Shaping an antibody against Haematospirillum dihydroorotate dehydrogenase

The target, dihydroorotate dehydrogenase from Haematospirillum (possibly a single domain of it): MSYTHPRRDLRPEHDTRSPQRLYRLILPEQWRQAVREGFFEGSPTDRADGFIHLSTAAQVMGTAERWFSETSELMLLRIDRDRLAGTVRMEGPELYPHLYGLLPIEAVQETWDLPLNENLRFIFPTEIILASS

The starting antibody Fv: VH: DVQLQESGPSLVKPSQTLSLTCSVTGDGIPPGSLSWIRKFPGNRLEYMGFVDNYENIHYNPSLKSRISITRDTSKNQYYLDLNSVTTEDTATYYCANLGLDYWGQGTLVTVSA VL: DIVLTQSPATLSVTPGNSVSLSCRASQSIGDLLHWYQQKSHESPRLLIKYASDRMSGIPSRFSGSGSGTDFTLSINSVETEDFGMYFCQQARELPLTFGGGTKLEIK

Predicted complex (target, then binder):
Amino acid sequence: MSYTHPRRDLRPEHDTRSPQRLYRLILPEQWRQAVREGFFEGSPTDRADGFIHLSTAAQVMGTAERWFSETSELMLLRIDRDRLAGTVRMEGPELYPHLYGLLPIEAVQETWDLPLNENLRFIFPTEIILASS
Amino acid sequence: DVQLQESGPSLVKPSQTLSLTCSVTGDGIPPGSLSWIRKFPGNRLEYMGFVDNYENIHYNPSLKSRISITRDTSKNQYYLDLNSVTTEDTATYYCANLGLDYWGQGTLVTVSA
Amino acid sequence: DIVLTQSPATLSVTPGNSVSLSCRASQSIGDLLHWYQQKSHESPRLLIKYASDRMSGIPSRFSGSGSGTDFTLSINSVETEDFGMYFCQQARELPLTFGGGTKLEIK
Repeated sequence: MSYTHPRRDLRPEHDTRSPQRLYRLILPEQWRQAVREGFFEGSPTDRADGFIHLSTAAQVMGTAERWFSETSELMLLRIDRDRLAGTVRMEGPELYPHLYGLLPIEAVQETWDLPLNENLRFIFPTEIILASS
Repeated sequence: DVQLQESGPSLVKPSQTLSLTCSVTGDGIPPGSLSWIRKFPGNRLEYMGFVDNYENIHYNPSLKSRISITRDTSKNQYYLDLNSVTTEDTATYYCANLGLDYWGQGTLVTVSA
Repeated sequence: DIVLTQSPATLSVTPGNSVSLSCRASQSIGDLLHWYQQKSHESPRLLIKYASDRMSGIPSRFSGSGSGTDFTLSINSVETEDFGMYFCQQARELPLTFGGGTKLEIK
């Protein structure tokens, strides 16, 4: 996947089912590298799949439990869909948002370090807790 | 659709424990999470706390030593206990989902000698 | 705790006229501000989520605006069923807090 440069003032046509606020769980080193480069190109899994895996607010806690249970250091990014150059599609039976393109750091509105509580579970920001069902 | 219904006593004496149940019914996906809110005479709303799908519990610090929120997932019921009540705990008590998108009907609890 | 200050406390309006209700937060809450209506003997009803997102089934005469600390609920051409209490609620941090409410009443 590649970031296209010459159409910076155009909006991609996103899946109408996608919320405006999107999220990404990311390892701190992956985020540090993305900041140095100006964009996140995806984890090895993302690159193998051909898109960057994102989450809705409601999907974040389940994704962390399912895919990051062996991880002690984890970050969460909130992403403004309207600042993405690539297209977001809602795919799979659980309708996960997939970003076809790079994630520019200027699309990231807020970041959190996710500390572990005494039960070795991540502590999430309020907006994520309230969106869980 | 999912429906929430509060139940419990309408009158509680000072110093007793106020105990309420929120029953979840309907043909939607049963939630594992629930919030409690109360409305005082004079239209002041106070968020009391929640329990979520991940065993997280939050209590408003204003209530922390007196409040307990628990659940029985096999019955789709959630429980509020408020210890050592005074007349200032007289309010209408509501349960709602975590995001406060939809609320039960509310139940008035009067604390009076 | 984040304090939400609603004004005015009471707003008297003739049906057909338009009104604006104010909610001010003691610190920035981004767009994490919701608006509720509560009529006598009813539960609160969510009108607007995230400052401006009107919920399904809410008439288009209701609109919300603002971000940061200053928020407005507008009701164009008030109808008789609109009279009641209006509350704002912040969702930025726990504990969640509500404004003191604005009573919308017939003039």

The site combined helical target residues (Met61, Gly62, Glu65, Thr126, Glu127, Ile129, Leu130), strand residues (Arg21, Tyr23, Arg78, Glu110) and loop residues (Gln20, Arg121, Ser132, Ser133). Antibody residues are labelled HC for the heavy chain and LC for the light, and numbered sequentially along each. Initially, HC Phe50, HC Leu98, LC Leu94 and LC Leu96 covered the target's Thr126 to Leu130 stretch, while LC Asp31 and LC Arg92 formed salt bridges with the strands.

All structures and binding effects described here were computed, not measured. Each variant was made from, and compared with, the best design so far, called the incumbent.

Variant 1. LC Leu94Ile altered a CDR-L3 residue that packed against target Thr126. The replacement was predicted to weaken binding sharply, and the starting design remained the incumbent. No reliable pose emerged. Isoleucine is as hydrophobic as leucine but branches closer to the backbone, so shape may have mattered here.

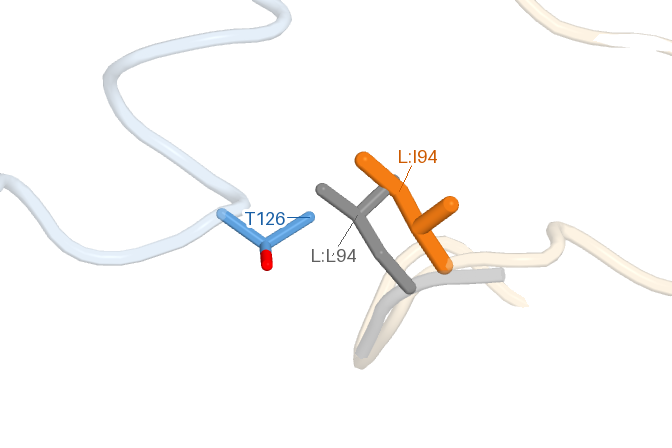
LC Leu94Ile beside target Thr126, with the old side chain in gray, the new one in orange and target residues in blue. Here and below, any dashes link polar atoms that lie close in one sampled model; the text counts only contacts that most of the models share.

Variant 2. LC Leu94Ser put a small, polar side chain in place of the same leucine against target Thr126. The predicted effect was strongly negative, and leucine stayed. The antibody again could not be placed with confidence. Serine probably offered too little nonpolar surface to reproduce leucine's fit.

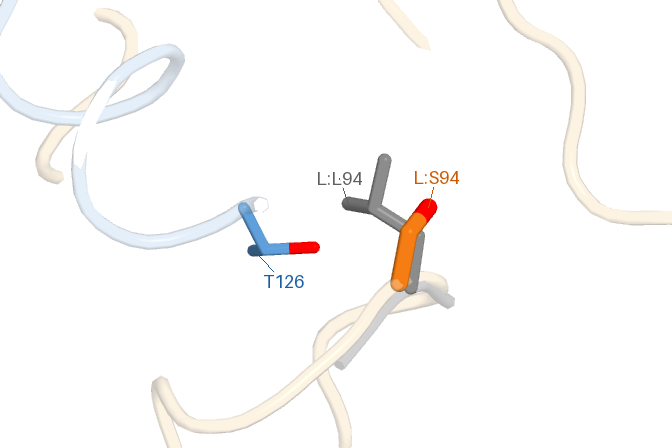
LC Leu94Ser near target Thr126, with the variant overlaid on the earlier design's pose.

Variant 3. LC Leu32Asn changed a CDR-L1 residue that only grazed target Arg21 and Glu127. This was predicted to strengthen binding, and the variant became the incumbent. Asn32 brushed Glu127 alone, while LC Arg92 no longer sat close to the like-charged target Arg78. A neutral amide plausibly suited these charged surroundings better than leucine, and reduced repulsion may also have helped.

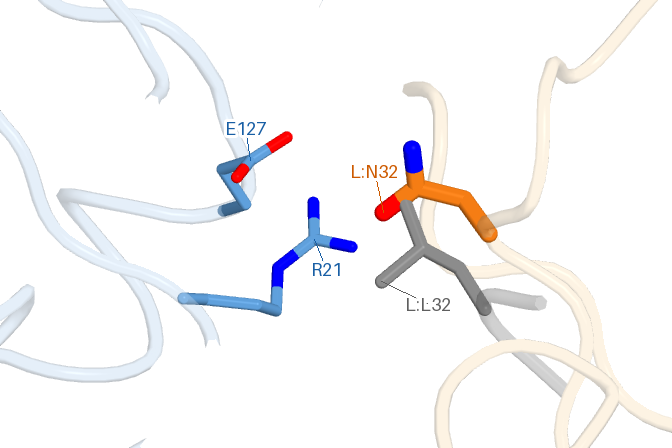
LC Leu32Asn with target Arg21 and Glu127.

Variant 4. LC Asp31Glu + LC Leu94His lengthened an acid that now formed salt bridges with target Arg21 and Arg78, and set an imidazole where leucine met target Thr126. Predicted binding fell steeply, so neither was kept. The complex had no dependable pose. Earlier results made the loss of Leu94 a suspect, but the glutamate's effect could not be separated out.

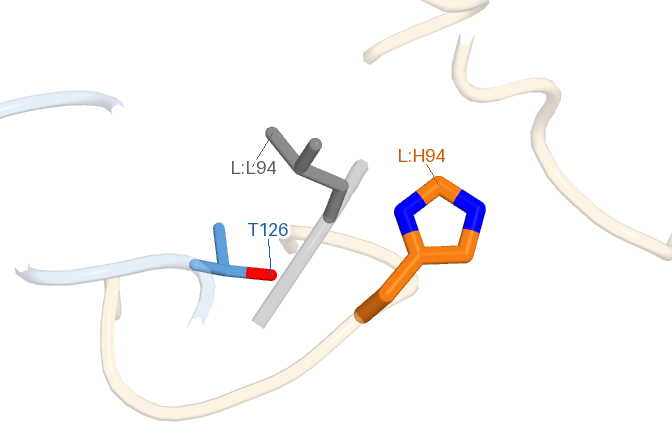
The LC Leu94His replacement next to target Thr126.

Variant 5. HC Leu98Ile swapped the CDR-H3 leucine resting on target Leu130 for its isomer. The predicted effect was negative, and the incumbent stood. Ile98 still packed against Leu130, so the contacts did not explain the decline. Branching nearer the backbone may have subtly changed the fit or the loop's shape.

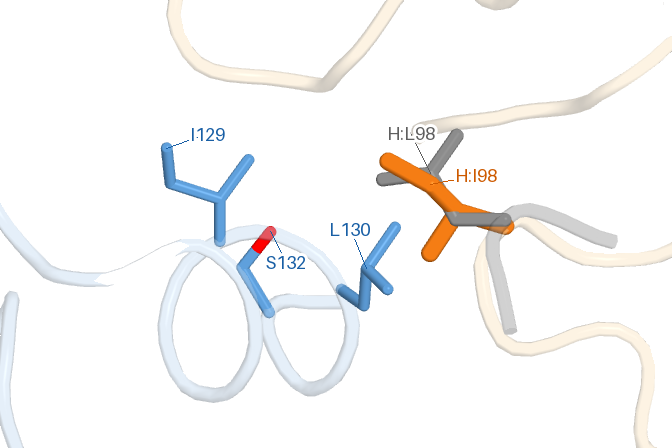
HC Leu98Ile among target Ile129, Leu130 and Ser132.

Variant 6. LC Leu94Tyr brought an aromatic ring to the position that packed on target Thr126. It was predicted to weaken binding greatly and was dropped. With no trustworthy pose, its contacts were unknown, though a long, flat ring may have fitted poorly in a space suited to leucine.

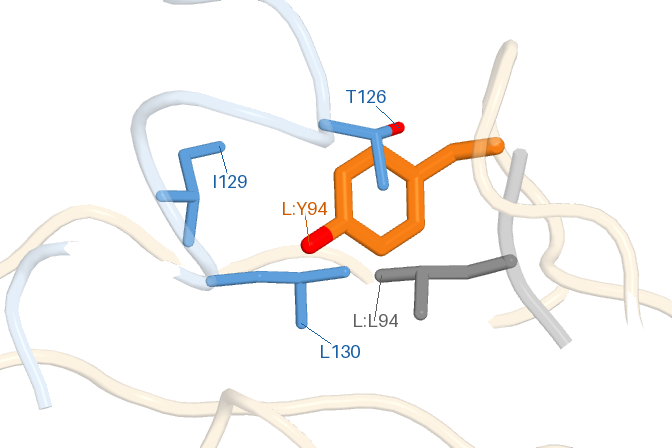
LC Leu94Tyr with target Thr126, Ile129 and Leu130.

Variant 7. LC Gly30Lys added a long, positive side chain at a CDR-L1 position with no consistent target contact. The predicted effect was positive, making this the new incumbent, with LC Asn32 retained. Lys30 packed against target Glu110, and LC Asn32 gained a hydrogen bond to target Glu127. Lysine likely supplied both reach and a complementary charge where glycine had neither.

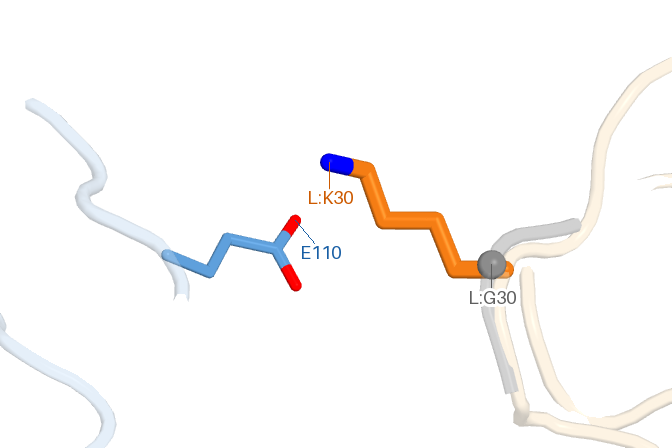
LC Gly30Lys alongside target Glu110.

Variant 8. HC Phe50Val shrank the CDR-H2 residue that lay against target Ile129. A large loss of binding was predicted, and phenylalanine was retained. No convincing pose was found. Valine, although hydrophobic, was probably too short to cover Ile129 as the ring had.

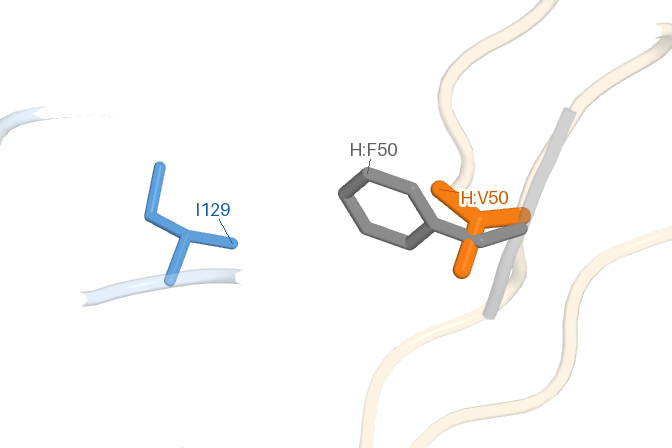
HC Phe50Val near target Ile129, with the variant superimposed on the earlier design's pose.

Variant 9. LC Glu93Asp shortened a CDR-L3 acid that made only glancing contact with target Thr126. Predicted binding was essentially unchanged, and the incumbent kept its place. Asp93 touched Thr126 just as lightly, suggesting that side-chain length mattered little at this peripheral position.

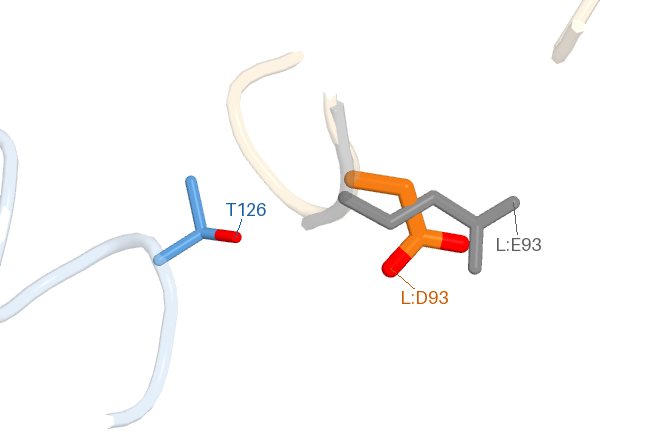
LC Glu93Asp beside target Thr126.

Variant 10. LC Asn32Glu + LC Ala91Phe replaced the amide hydrogen-bonded to target Glu127 and enlarged an alanine that skimmed target Thr126, Glu127 and Leu130. Together they were predicted to weaken binding severely, and the pair was discarded. Phe91 packed on Glu127 and Leu130, HC Tyr54 reached target Ser132, and LC Asp53 formed a salt bridge with target Arg21. Glu32, however, lay near target Glu110 and Glu127. Repulsion among these acids may have outweighed the added contacts, although neither replacement was tested alone.

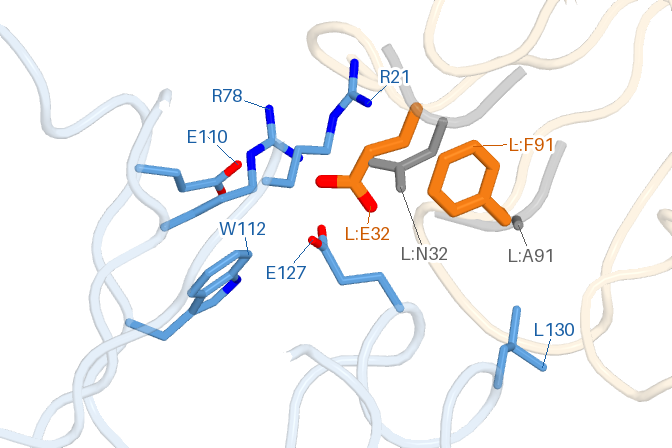
LC Asn32Glu + LC Ala91Phe amid target Arg21, Arg78, Glu110, Trp112, Glu127 and Leu130.

Variant 11. LC Arg92His exchanged the CDR-L3 arginine that formed a salt bridge with target Glu110. The predicted effect was heavily negative, so arginine stayed. His92 merely brushed target Thr126, and LC Asn32 lost its hydrogen bond to target Glu127, although HC Tyr54 gained one to the backbone of target Gly62. Shorter and mostly uncharged, histidine was presumably unable to sustain the pairing with Glu110.

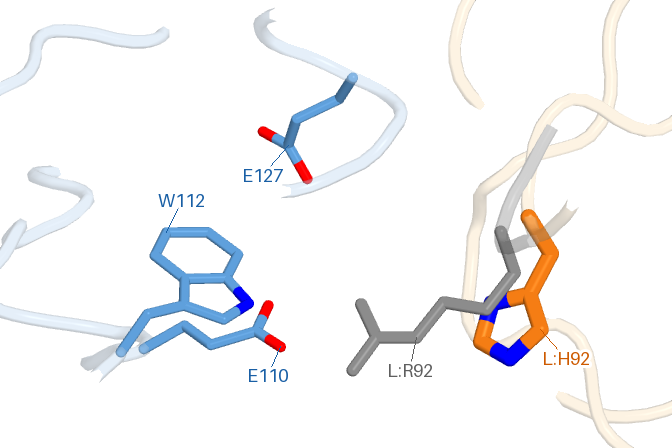
LC Arg92His with target Glu110, Trp112 and Glu127.

Variant 12. LC Leu94Arg placed a long, charged side chain where leucine packed against target Thr126. Binding was predicted to be much weaker, and the incumbent held. Arg94 made only faint contact with target Thr126 and Ile129. Since isomeric, small, aromatic and charged substitutes had all fared badly, the position seemed to need leucine's particular shape as well as its hydrophobicity.

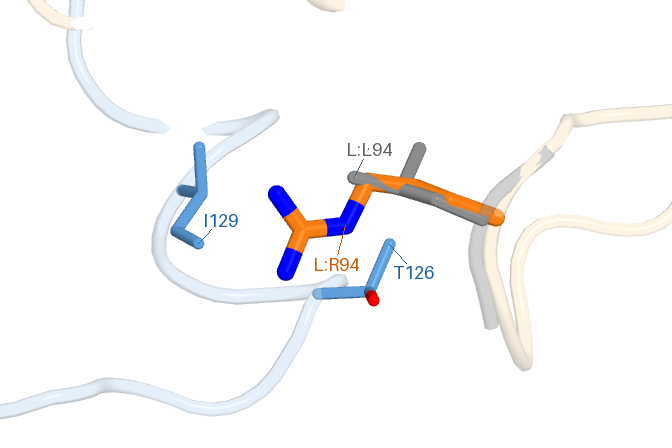
LC Leu94Arg near target Thr126 and Ile129.

Variant 13. HC Pro30Asn + LC Ala91Phe changed a CDR-H1 proline with no lasting target contact and the alanine that lightly touched target Thr126, Glu127 and Leu130. The combination was predicted to strengthen binding, and both passed into the new incumbent. HC Asn30 also lacked steady contact, while LC Phe91 packed against Glu127 and Leu130. LC Tyr50 settled against target Arg78, and the salt bridge to target Arg21 shifted from LC Asp31 to LC Asp53. The ring may have filled spare room, but an indirect contribution from Asn30 could not be excluded. This result also pointed to LC Glu32 as the likelier problem in variant 10.

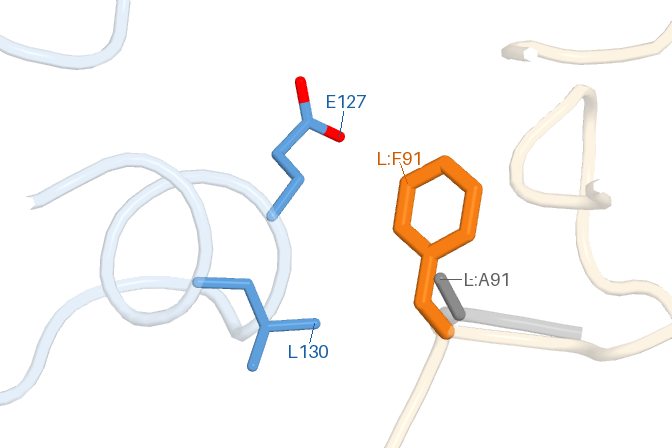
The LC Ala91Phe replacement with target Glu127 and Leu130.

Variant 14. HC Gly99Val gave a side chain to the CDR-H3 glycine whose backbone hydrogen-bonded to that of target Leu130. This was predicted to weaken binding, and glycine was kept. Val99 packed on Leu130, but the hydrogen bond was gone. Glycine's small size and flexibility probably allowed a close backbone approach that valine hindered.

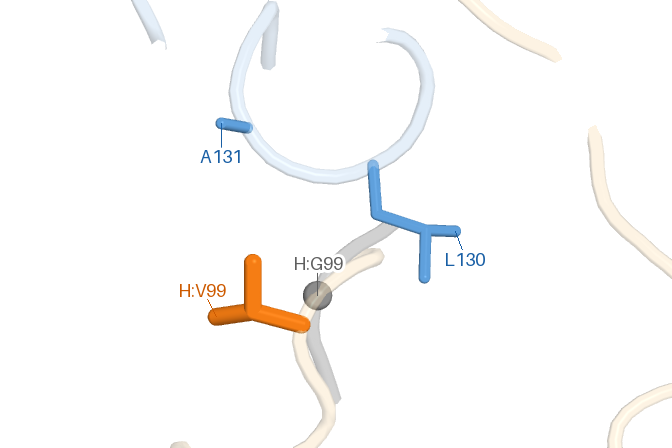
HC Gly99Val beside target Leu130 and Ala131.

Variant 15. LC Tyr50Met + LC Phe91Arg replaced a CDR-L2 ring lying on target Arg21 and Arg78 and the ring lying on target Glu127 and Leu130. The predicted effect was strongly negative, leaving the incumbent in place. Met50 held only Arg21 and Arg91 only Leu130, and LC Asn32 lost its hydrogen bond to Glu127. HC Phe50 did reach Leu130, and LC Asp31 regained its salt bridge with Arg21. Flexible chains may have covered these surfaces less well than rings, though the loss could not be assigned to either replacement.

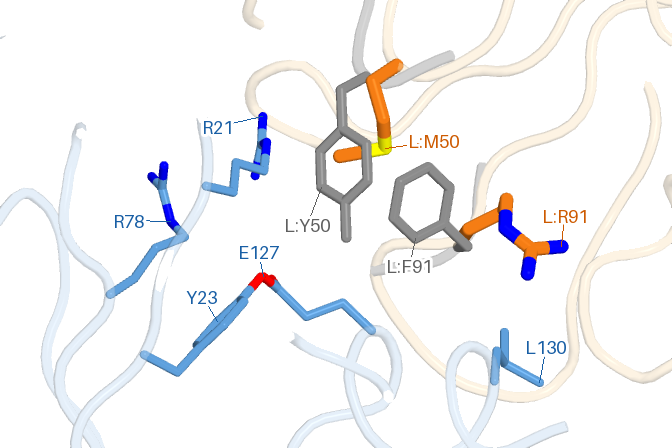
LC Tyr50Met + LC Phe91Arg among target Arg21, Tyr23, Arg78, Glu127 and Leu130.

The best design overall was variant 13, carrying HC Pro30Asn + LC Gly30Lys + LC Leu32Asn + LC Ala91Phe. It was predicted to bind far more strongly than the starting antibody, with a confidently modelled interface.

Its sequences: VH: DVQLQESGPSLVKPSQTLSLTCSVTGDGINPGSLSWIRKFPGNRLEYMGFVDNYENIHYNPSLKSRISITRDTSKNQYYLDLNSVTTEDTATYYCANLGLDYWGQGTLVTVSA VL: DIVLTQSPATLSVTPGNSVSLSCRASQSIKDNLHWYQQKSHESPRLLIKYASDRMSGIPSRFSGSGSGTDFTLSINSVETEDFGMYFCQQFRELPLTFGGGTKLEIK

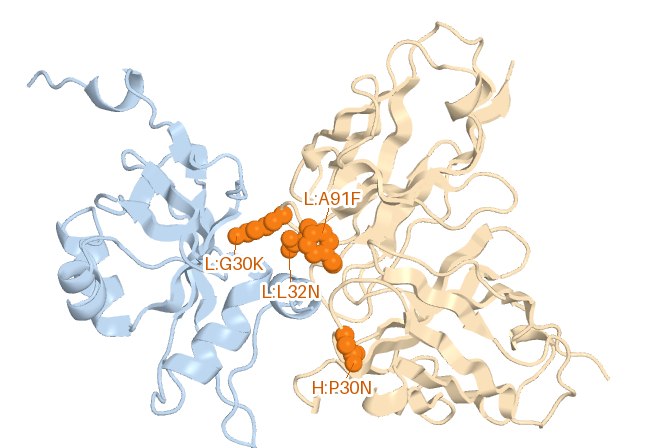
The whole final complex, with the target in pale blue, the antibody in pale orange and side chains that differ from the start as orange spheres.

For this target, the predictions favored closely fitted nonpolar cover over the Thr126 to Leu130 stretch: LC Leu94 on Thr126, HC Phe50 on Ile129, and HC Leu98, LC Leu96 and LC Phe91 around Leu130, with HC Gly99 bonding to its backbone. Around that core they favored complementary chemistry, with LC Lys30 and LC Arg92 forming salt bridges to target Glu110 and neutral LC Asn32 hydrogen-bonding to target Glu127. The best model also met target Arg78 and Arg21 with the acids LC Asp31 and LC Asp53 and the ring of LC Tyr50, although LC Lys49 remained near the like-charged Arg21.

The predictions argued against replacing LC Leu94 or HC Leu98, even with isoleucine, and against shrinking HC Phe50, adding bulk at HC Gly99 or giving up the charge of LC Arg92. Less directly, they warned against an acid at LC position 32, beside the target's own glutamates.